# Fitting a helical minibinder to a NadR/Ttd14 AAA domain

The site on this NadR/Ttd14 AAA domain-containing protein, from a Planctomycetota bacterium, is a largely helical surface of aromatic and aliphatic side chains interspersed with charged ones. A binder has to cover the oily parts, which releases water, without stranding polar groups that lose their own water in the process. Here a 64-residue minibinder faces that problem.

Target sequence: MDKKFIFDFAGSHCTGKTTLMKSVKKEILDLGYSCEIIESVTRDLVINKGFALYGKTDGLSQVMFSYFNYGSILACEAQVVLSTAFGVRPLAYSICAESVGSEVETMHWQYLRFFASKEFQNCRTVTWFYLPVTFTMEEDGIRVVDEPYRLKVDDTVNHIFDSIKHHHIYGSRRRMLDTAMEVIRRFLC

Starting binder: MVNLKKVFRKALKIPASSANDEEAEEKVEKFINEVIAEADDDDDKKYLRLLLKAIKFFLRQRRR

This is the structural model for those sequences.
């Protein structure tokens, strides 16, 4: 049975996730595995379909975004999937978005706990990497961003990881890559 | 242009009005495919297919 591996890079925006994932993908391809990066569809939905983000979003939209993201990740046929929205990040945003309410938060917790369960991971593994905010990275992402909100999301991700097994990834680009690949090689080799 | 949120809301209500998860899956798939067939926008079709895949996955997990 060919086992599939999901490595989810969870963190607030502007934490170096995209650059790291590109480097990780290159290493995985060099090891002889098929690998795809599956980023969140949320930005596309906001830009191209007029959905709201942050404080203007609602609970139904947040659940729908999660379903689209989970569908993308689950539909991927690569041996290795590098994702950003498999459980943790959607939950963090639902907690931070005051407009969505506790019922949506509960649903996101249920999905995350299911993804972390042995039942779900019987045919595939899920490994969460936590990329904390460590410096002001004004231009690391696409935007000069609401820094208090970026930090609120980081705090929330950190809190979620009190309950979910994960690996911290921080430091220089080289150190981050080495740390991620040390963990990934344990699964692939 | 498809109202993705309205479609999602309707799809989520189908399991509660179904006799079991197999019937729920059949009804959701039929509903979503009908919406896809009438959609004009390829992006809407893409999102509807992702939605269907996710719903089917979660329904099938409940049967195990």
């Amino acid at each position: 049975m060919d086992k599939k591996f999901i490595f989810d890079f969870a963190g607030s925006h502007c934490t170096g996730k995209t650059t790291l994932m590109k480097s990780v993908k290159k290493e995985i391809l060099d090891l002889g595995y098929s690998c795809e990066i599956i980023e969140s569809v949320t930005r596309d939905l906001v830009i191209n379909k007029g959905f709201a983000l942050y404080g203007k979003t609602d609970g139904l939209s947040q659940v729908m975004f999660s379903y689209f993201n989970y569908g993308s990740i689950l539909a991927c046929e690569a041996q290795v999937v590098l994702s950003t929205a498999f459980g943790v990040r959607p939950l963090a945003y639902s907690i931070c978005a005051e407009s969505v309410g506790s019922e949506v938060e509960t649903m996101h917790w249920q999905y995350l706990r299911f993804f972390a369960s042995k039942e779900f991971q019987n045919c595939r593994t899920v490994t969460w990497f936590y990329l904390p905010v460590t410096f002001t990275m004004e231009e690391d992402g696409i935007r000069v961003v609401d820094e208090p909100y970026r930090l609120k999301v980081d705090d929330t991700v950190n809190h979620i990881f009190d309950s979910i097994k994960h690996h911290h990834i921080y430091g220089s680009r080289r150190r981050m890559l080495d740390t991620a690949m040390e963990v990934i090689r344990r699964f692939l080799c | 242009m498809v109202n993705l949120k309205k479609v999602f809301r309707k799809a989520l209500k189908i399991p509660a009005s179904s006799a079991n998860d197999e019937e729920a899956e059949e009804k959701v798939e039929k509903f979503i495919n009908e919406v896809i067939a009438e959609a004009d926008d390829d992006d809407d079709k893409k999102y509807l297919r992702l939605l269907l895949k996710a719903i089917k996955f979660f329904l099938r997990q409940r049967r195990r």

All structures and binding effects described here are computed predictions, not measurements. The binder meets the target mainly through its first and third helices. Each variant makes replacements in the template, the best design so far, and is compared with it.

## 1. Tyr47Phe

Tyr47Phe appears, in the prediction, to impair binding severely. In the template, this third-helix tyrosine lies against the target's Val41, Leu45 and Phe68 and hydrogen-bonds to the target's Asp44. Phenylalanine keeps the ring but lacks the hydroxyl, and the variant cannot be placed reliably on the target. That suggests the hydrogen bond helps fix the helix in position. Tyr47 stays.

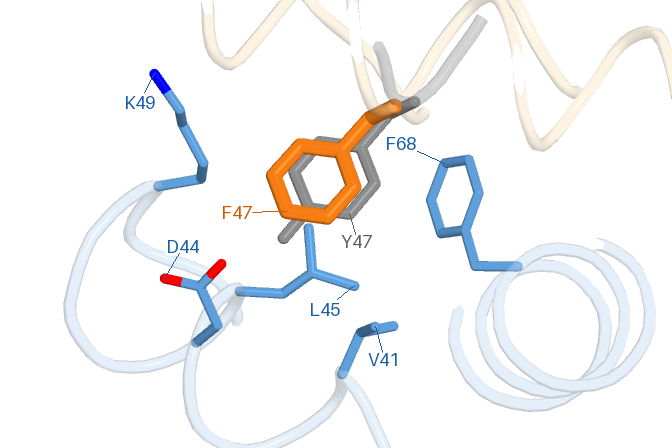
Tyr47Phe, with the old side chain gray, the new one orange, and target residues including Asp44, Leu45 and Phe68 blue. Throughout, dashed lines are the polar contacts of just the one model drawn; the description keeps to bonds found in a majority of the models.

## 2. Arg9Gln + Tyr47Gln + Phe58Met

The Arg9Gln + Tyr47Gln + Phe58Met form of the binder is predicted to grip the target far less tightly. In the template, Arg9 touches the target's Leu60, and Phe58 sits among the target's Tyr67, Tyr70, Tyr111 and Phe115. The variant gives up two aromatic rings and has no dependable bound structure. Losing Tyr47 may be explanation enough, but the effects cannot be separated. None of the replacements is kept.

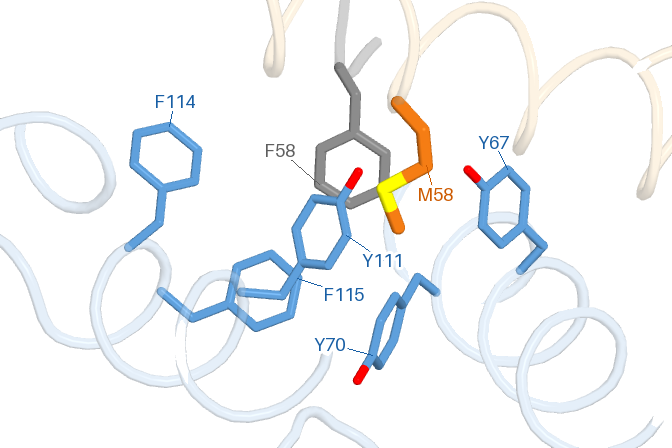
Phe58Met beside the target's Tyr67, Tyr70, Tyr111 and Phe115.

## 3. Phe8Tyr

Our model estimates that Phe8Tyr diminishes binding. On the first helix, either ring rests against the target's Leu60, Val63, Met64 and Tyr67, and the binder's Leu4 and Lys5 even gain contacts. The contacts therefore do not explain the loss. One possibility is that the hydroxyl is costly to bury in so nonpolar a patch. The template keeps Phe8.

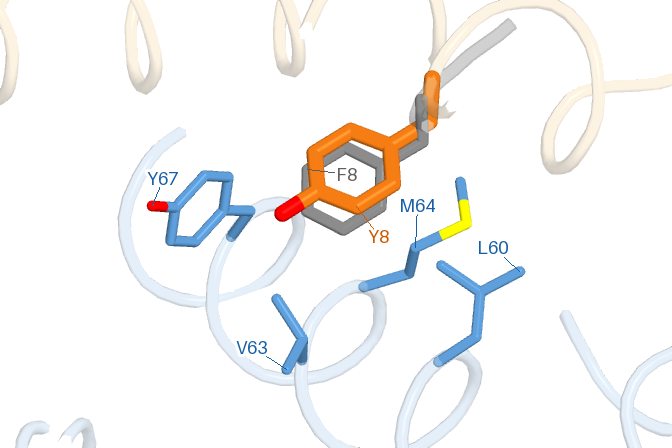
Phe8Tyr with the target's Leu60, Val63, Met64 and Tyr67.

## 4. Leu51Val + Phe57Ile

Introducing Leu51Val + Phe57Ile leaves the binder's predicted affinity about where it was. Both third-helix side chains shrink but remain hydrophobic. Val51 holds the target's Phe68 and loses Tyr67, while Ile57 holds the target's Leu74 and Phe114 and loses Phe120. Small gains at the binder's Lys5 and Leu50 may compensate. The template is unchanged.

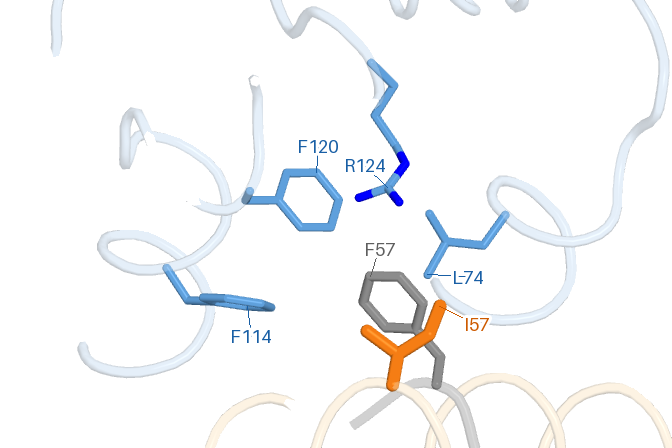
Phe57Ile near the target's Leu74, Phe114 and Phe120.

## 5. Leu12Asn + Lys53His + Gln61Met

Leu12Asn + Lys53His + Gln61Met appears to improve computed binding. Asn12 gives up leucine's contact with the target's Tyr67. On the third helix, however, His53 reaches the target's Leu74 as well as Ala75, and Met61 reaches Tyr111 as well as Phe114. A flexible, nonpolar methionine plausibly suits those rings better than glutamine does, though no replacement can be credited alone. All three enter the template.

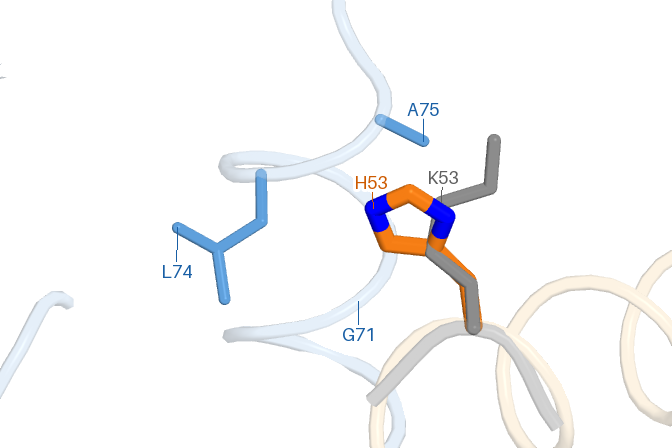
Lys53His beside the target's Gly71, Leu74 and Ala75.

## 6. Lys5His + Tyr47Trp

The Lys5His + Tyr47Trp form is expected to hold the target much less tightly, and no convincing bound arrangement emerges. The template's Lys5 lies along the target's Phe51, Leu60 and Met64, forms a salt bridge with Asp58 and hydrogen-bonds to Ser61. Histidine is shorter and mostly uncharged. Tryptophan, meanwhile, is bulkier than Tyr47 and lacks its hydroxyl. Either could be responsible, and both are discarded.

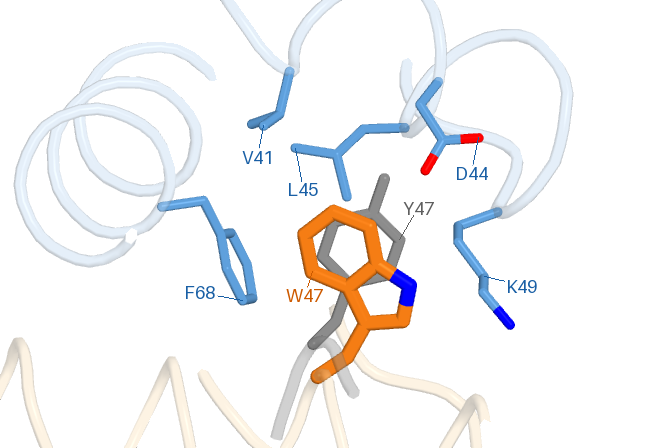
Tyr47Trp with the target's Val41, Asp44, Leu45, Lys49 and Phe68.

## 7. Leu50Tyr

Our model estimates that Leu50Tyr boosts binding. In the current template, this third-helix leucine touches only the target's Ser72, whereas tyrosine also covers Gly71 and Phe68. Glycine leaves the helix surface open, so a flat ring can plausibly lie close to it. The gain comes despite losses elsewhere, including the salt bridge from the binder's Lys5 to the target's Asp58. Tyr50 joins the template.

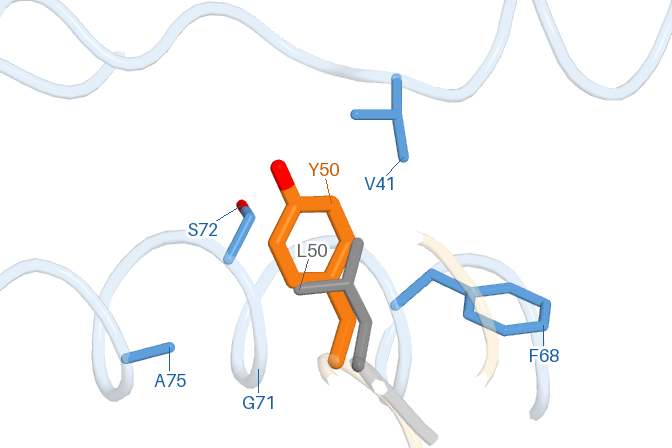
Leu50Tyr alongside the target's Phe68, Gly71, Ser72 and Ala75.

## 8. Phe8Asn

Introducing Phe8Asn sharply lowers the predicted affinity, leaving the binder's placement uncertain. A small polar amide replaces the ring that covered the target's Leu60, Val63, Met64 and Tyr67. Together with the tyrosine result, this suggests that the patch prefers a large, wholly nonpolar partner. Phe8 is retained.

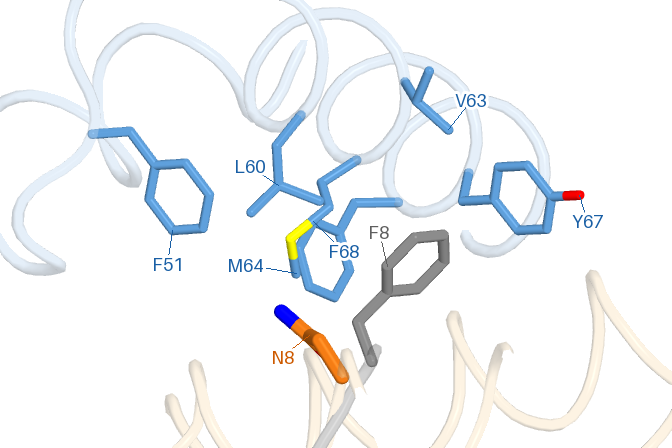
Phe8Asn, laid onto the template's pose, with target residues including Leu60, Val63, Met64 and Tyr67.

## 9. Phe57Leu + Arg60Glu

Phe57Leu + Arg60Glu appears to strengthen binding in the model. Though smaller, Leu57 keeps phenylalanine's contacts with the target's Leu74, Phe114, Phe115 and Phe120 and adds Tyr70 and Tyr111, perhaps by settling deeper among the rings. Further along the helix, Arg60 has no lasting partner, whereas Glu60 lies against the target's Phe114 and forms a salt bridge with Arg124. Shape and charge may both contribute. The pair is carried forward.

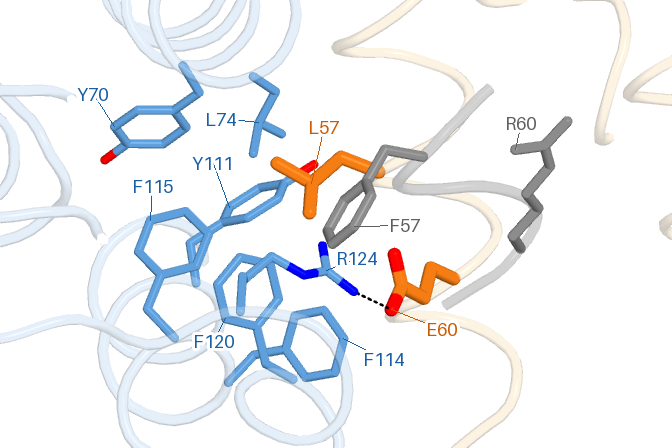
Phe57Leu and Arg60Glu with target residues including Tyr70, Leu74, Tyr111, Phe114 and Arg124.

## 10. Leu4Ile + Leu51Met

The Leu4Ile + Leu51Met form is predicted to grip the target less tightly. On the first helix, Leu4 spans the target's Lys49, Phe51 and Phe68, but isoleucine, which branches nearer the backbone, reaches only Phe68. The binder's Met51 makes firmer contact with that same ring than Leu51, which only grazes it. The loss at position 4 is thus the likelier cause. Neither replacement is adopted.

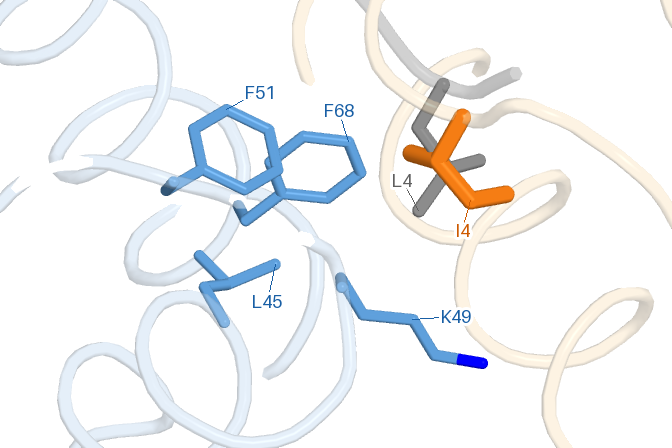
Leu4Ile near the target's Lys49, Phe51 and Phe68.

## 11. Ile55Phe + Arg64Asn

Our model estimates that Ile55Phe + Arg64Asn enhances binding. Ile55 only brushes the target's Tyr67, while the longer phenylalanine rests against it, and the binder's Leu51 settles onto the target's Phe68. At the binder's C-terminus, Asn64 touches the target's Phe114 and Glu119 just as arginine does. The contacts point toward Phe55, although its effect is not isolated. Both become part of the template.

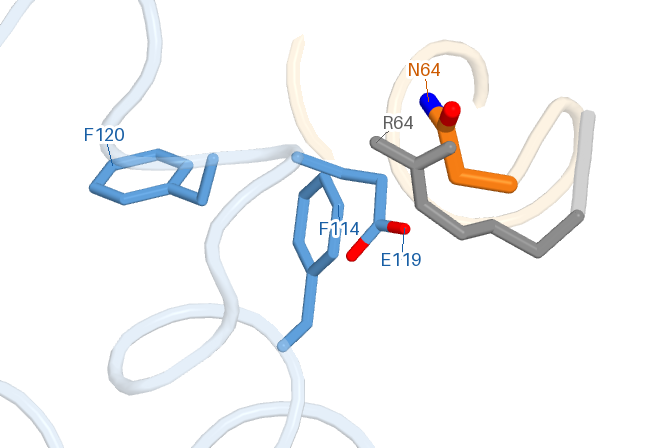
Arg64Asn beside the target's Phe114, Glu119 and Phe120.

## 12. Leu4Ile + Glu60Gln

Introducing Leu4Ile + Glu60Gln reduces the expected affinity. Isoleucine again loses the target's Phe51, this time keeping Lys49 and Phe68. Gln60 still lies against the target's Phe114 but, being neutral, cannot form the salt bridge with Arg124. Either loss could account for the result, and the template keeps Leu4 and Glu60.

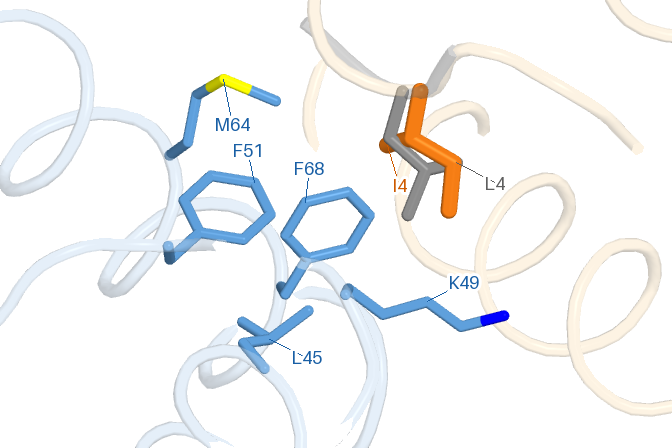
Leu4Ile with target residues including Lys49, Phe51, Met64 and Phe68.

## 13. Phe8Met + Asn64Gln

Phe8Met + Asn64Gln appears to weaken modelled binding. Met8 retains the target's Met64 and Tyr67 but loses Leu60, and the binder's Phe55 slips off Tyr67. Gln64 has the same partners as asparagine. Position 8 is the likelier source, which would mean that a nonpolar chain cannot fully stand in for the broad ring. The template stands.

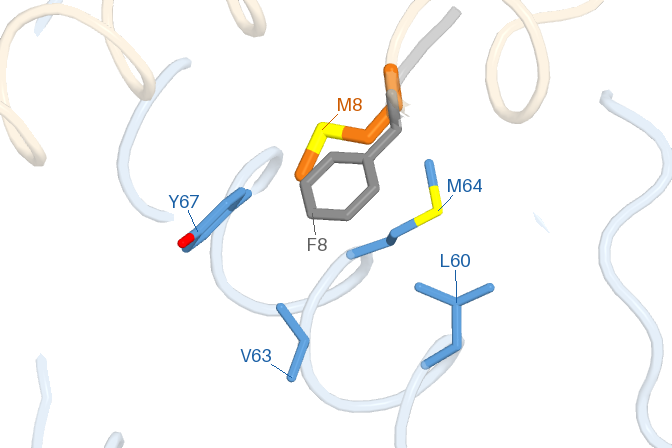
Phe8Met with the target's Leu60, Val63, Met64 and Tyr67.

## 14. Phe55Leu + Leu57Gly

The Phe55Leu + Leu57Gly form is computed to bind far less tightly. Leu55 still meets the target's Tyr67. Gly57, however, vacates the hydrophobic cluster that leucine occupied, leaving only a faint touch on the target's Phe114. Glycine also tends to destabilize helices, so position 57 probably accounts for most of the loss. Both replacements are dropped.

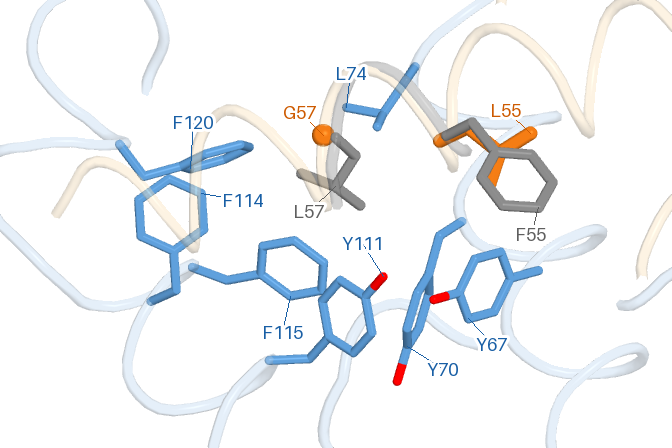
Leu57Gly and Phe55Leu among target residues including Tyr67, Tyr70, Leu74, Phe114 and Phe120.

## 15. Leu4Phe + Asp43Glu + Tyr50Asp

Our model estimates that Leu4Phe + Asp43Glu + Tyr50Asp leaves binding roughly unchanged. Phe4 keeps leucine's partners, including the target's Phe51. Glu43, like the aspartate it replaces, pairs with the target's Lys49 while sitting near the like-charged target Asp44. Asp50 keeps the target's Gly71 and Ser72 but loses Ala75. Given tyrosine's earlier gain, position 50 may also tolerate a small polar group, or the other replacements may offset a loss. The template is not replaced.

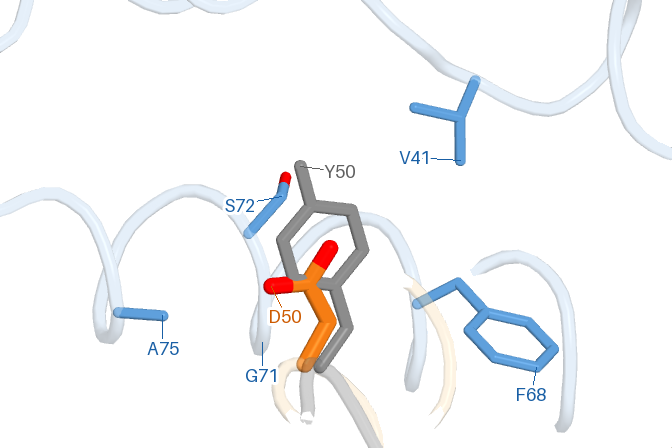
Tyr50Asp near the target's Gly71, Ser72 and Ala75.

## 16. Asp41Gln + Asp44Tyr

Introducing Asp41Gln + Asp44Tyr into the binder greatly lowers its predicted affinity. These aspartates, one in a loop and one early in the third helix, both form salt bridges with the target's Lys49. Gln41 makes no persistent contact, and Tyr44 lies against the lysine without balancing its charge. The lost ion pairs are the probable cause, and both aspartates stay.

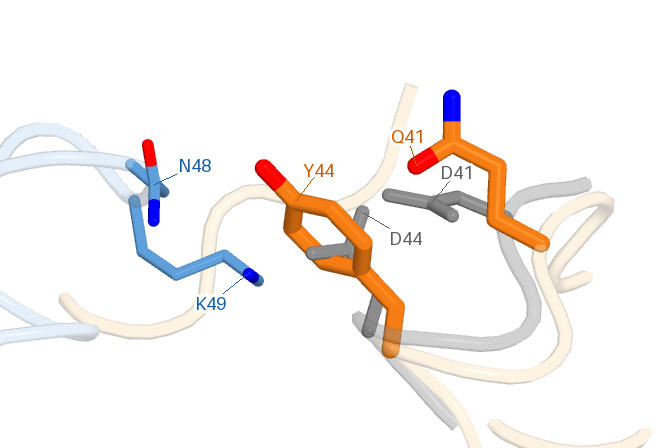
Asp44Tyr and Asp41Gln beside the target's Asn48 and Lys49.

## What this target wants from a binder

The best design is the template from variant 11, carrying Leu12Asn + Leu50Tyr + Lys53His + Ile55Phe + Phe57Leu + Arg60Glu + Gln61Met + Arg64Asn. It is predicted to bind far better than the starting binder, with a confidently modelled interface.

Final binder: MVNLKKVFRKANKIPASSANDEEAEEKVEKFINEVIAEADDDDDKKYLRYLLHAFKLFLEMRRN

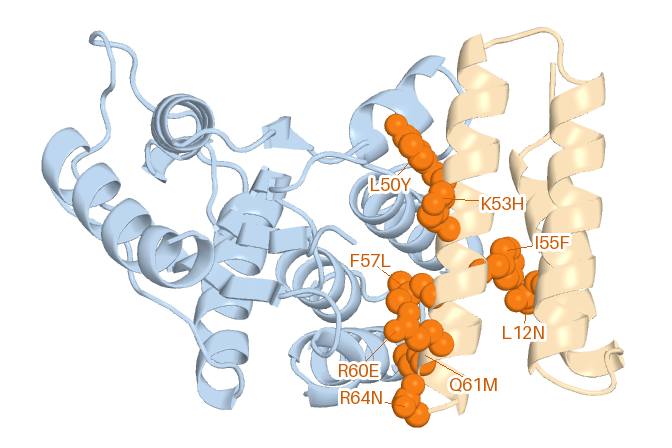
The final complex, with the target pale blue, the binder pale orange and side chains that differ from the start as orange spheres.

The predictions favor three main anchors on the binder. Phe8 covers the target's Leu60, Met64 and Tyr67 with a nonpolar ring. Tyr47 combines packing with a hydrogen bond to the target's Asp44. Position 57 needs a hydrophobic side chain for the cluster around the target's Leu74 and Phe114, with leucine making the widest contact.

Around these, the predictions favor leucine or phenylalanine at binder position 4, tyrosine over leucine at 50 and, on evidence from combined replacements, His53, Phe55 and Met61. They also favor acidic side chains facing the target's positive charges: binder positions 41 and 44 toward Lys49, and 60 toward Arg124.

The changes to avoid, by the same predictions, are replacing Tyr47, adding polarity or removing the ring at position 8, isoleucine at 4, glycine at 57, and neutralizing the acidic partners of the target's Lys49 and Arg124.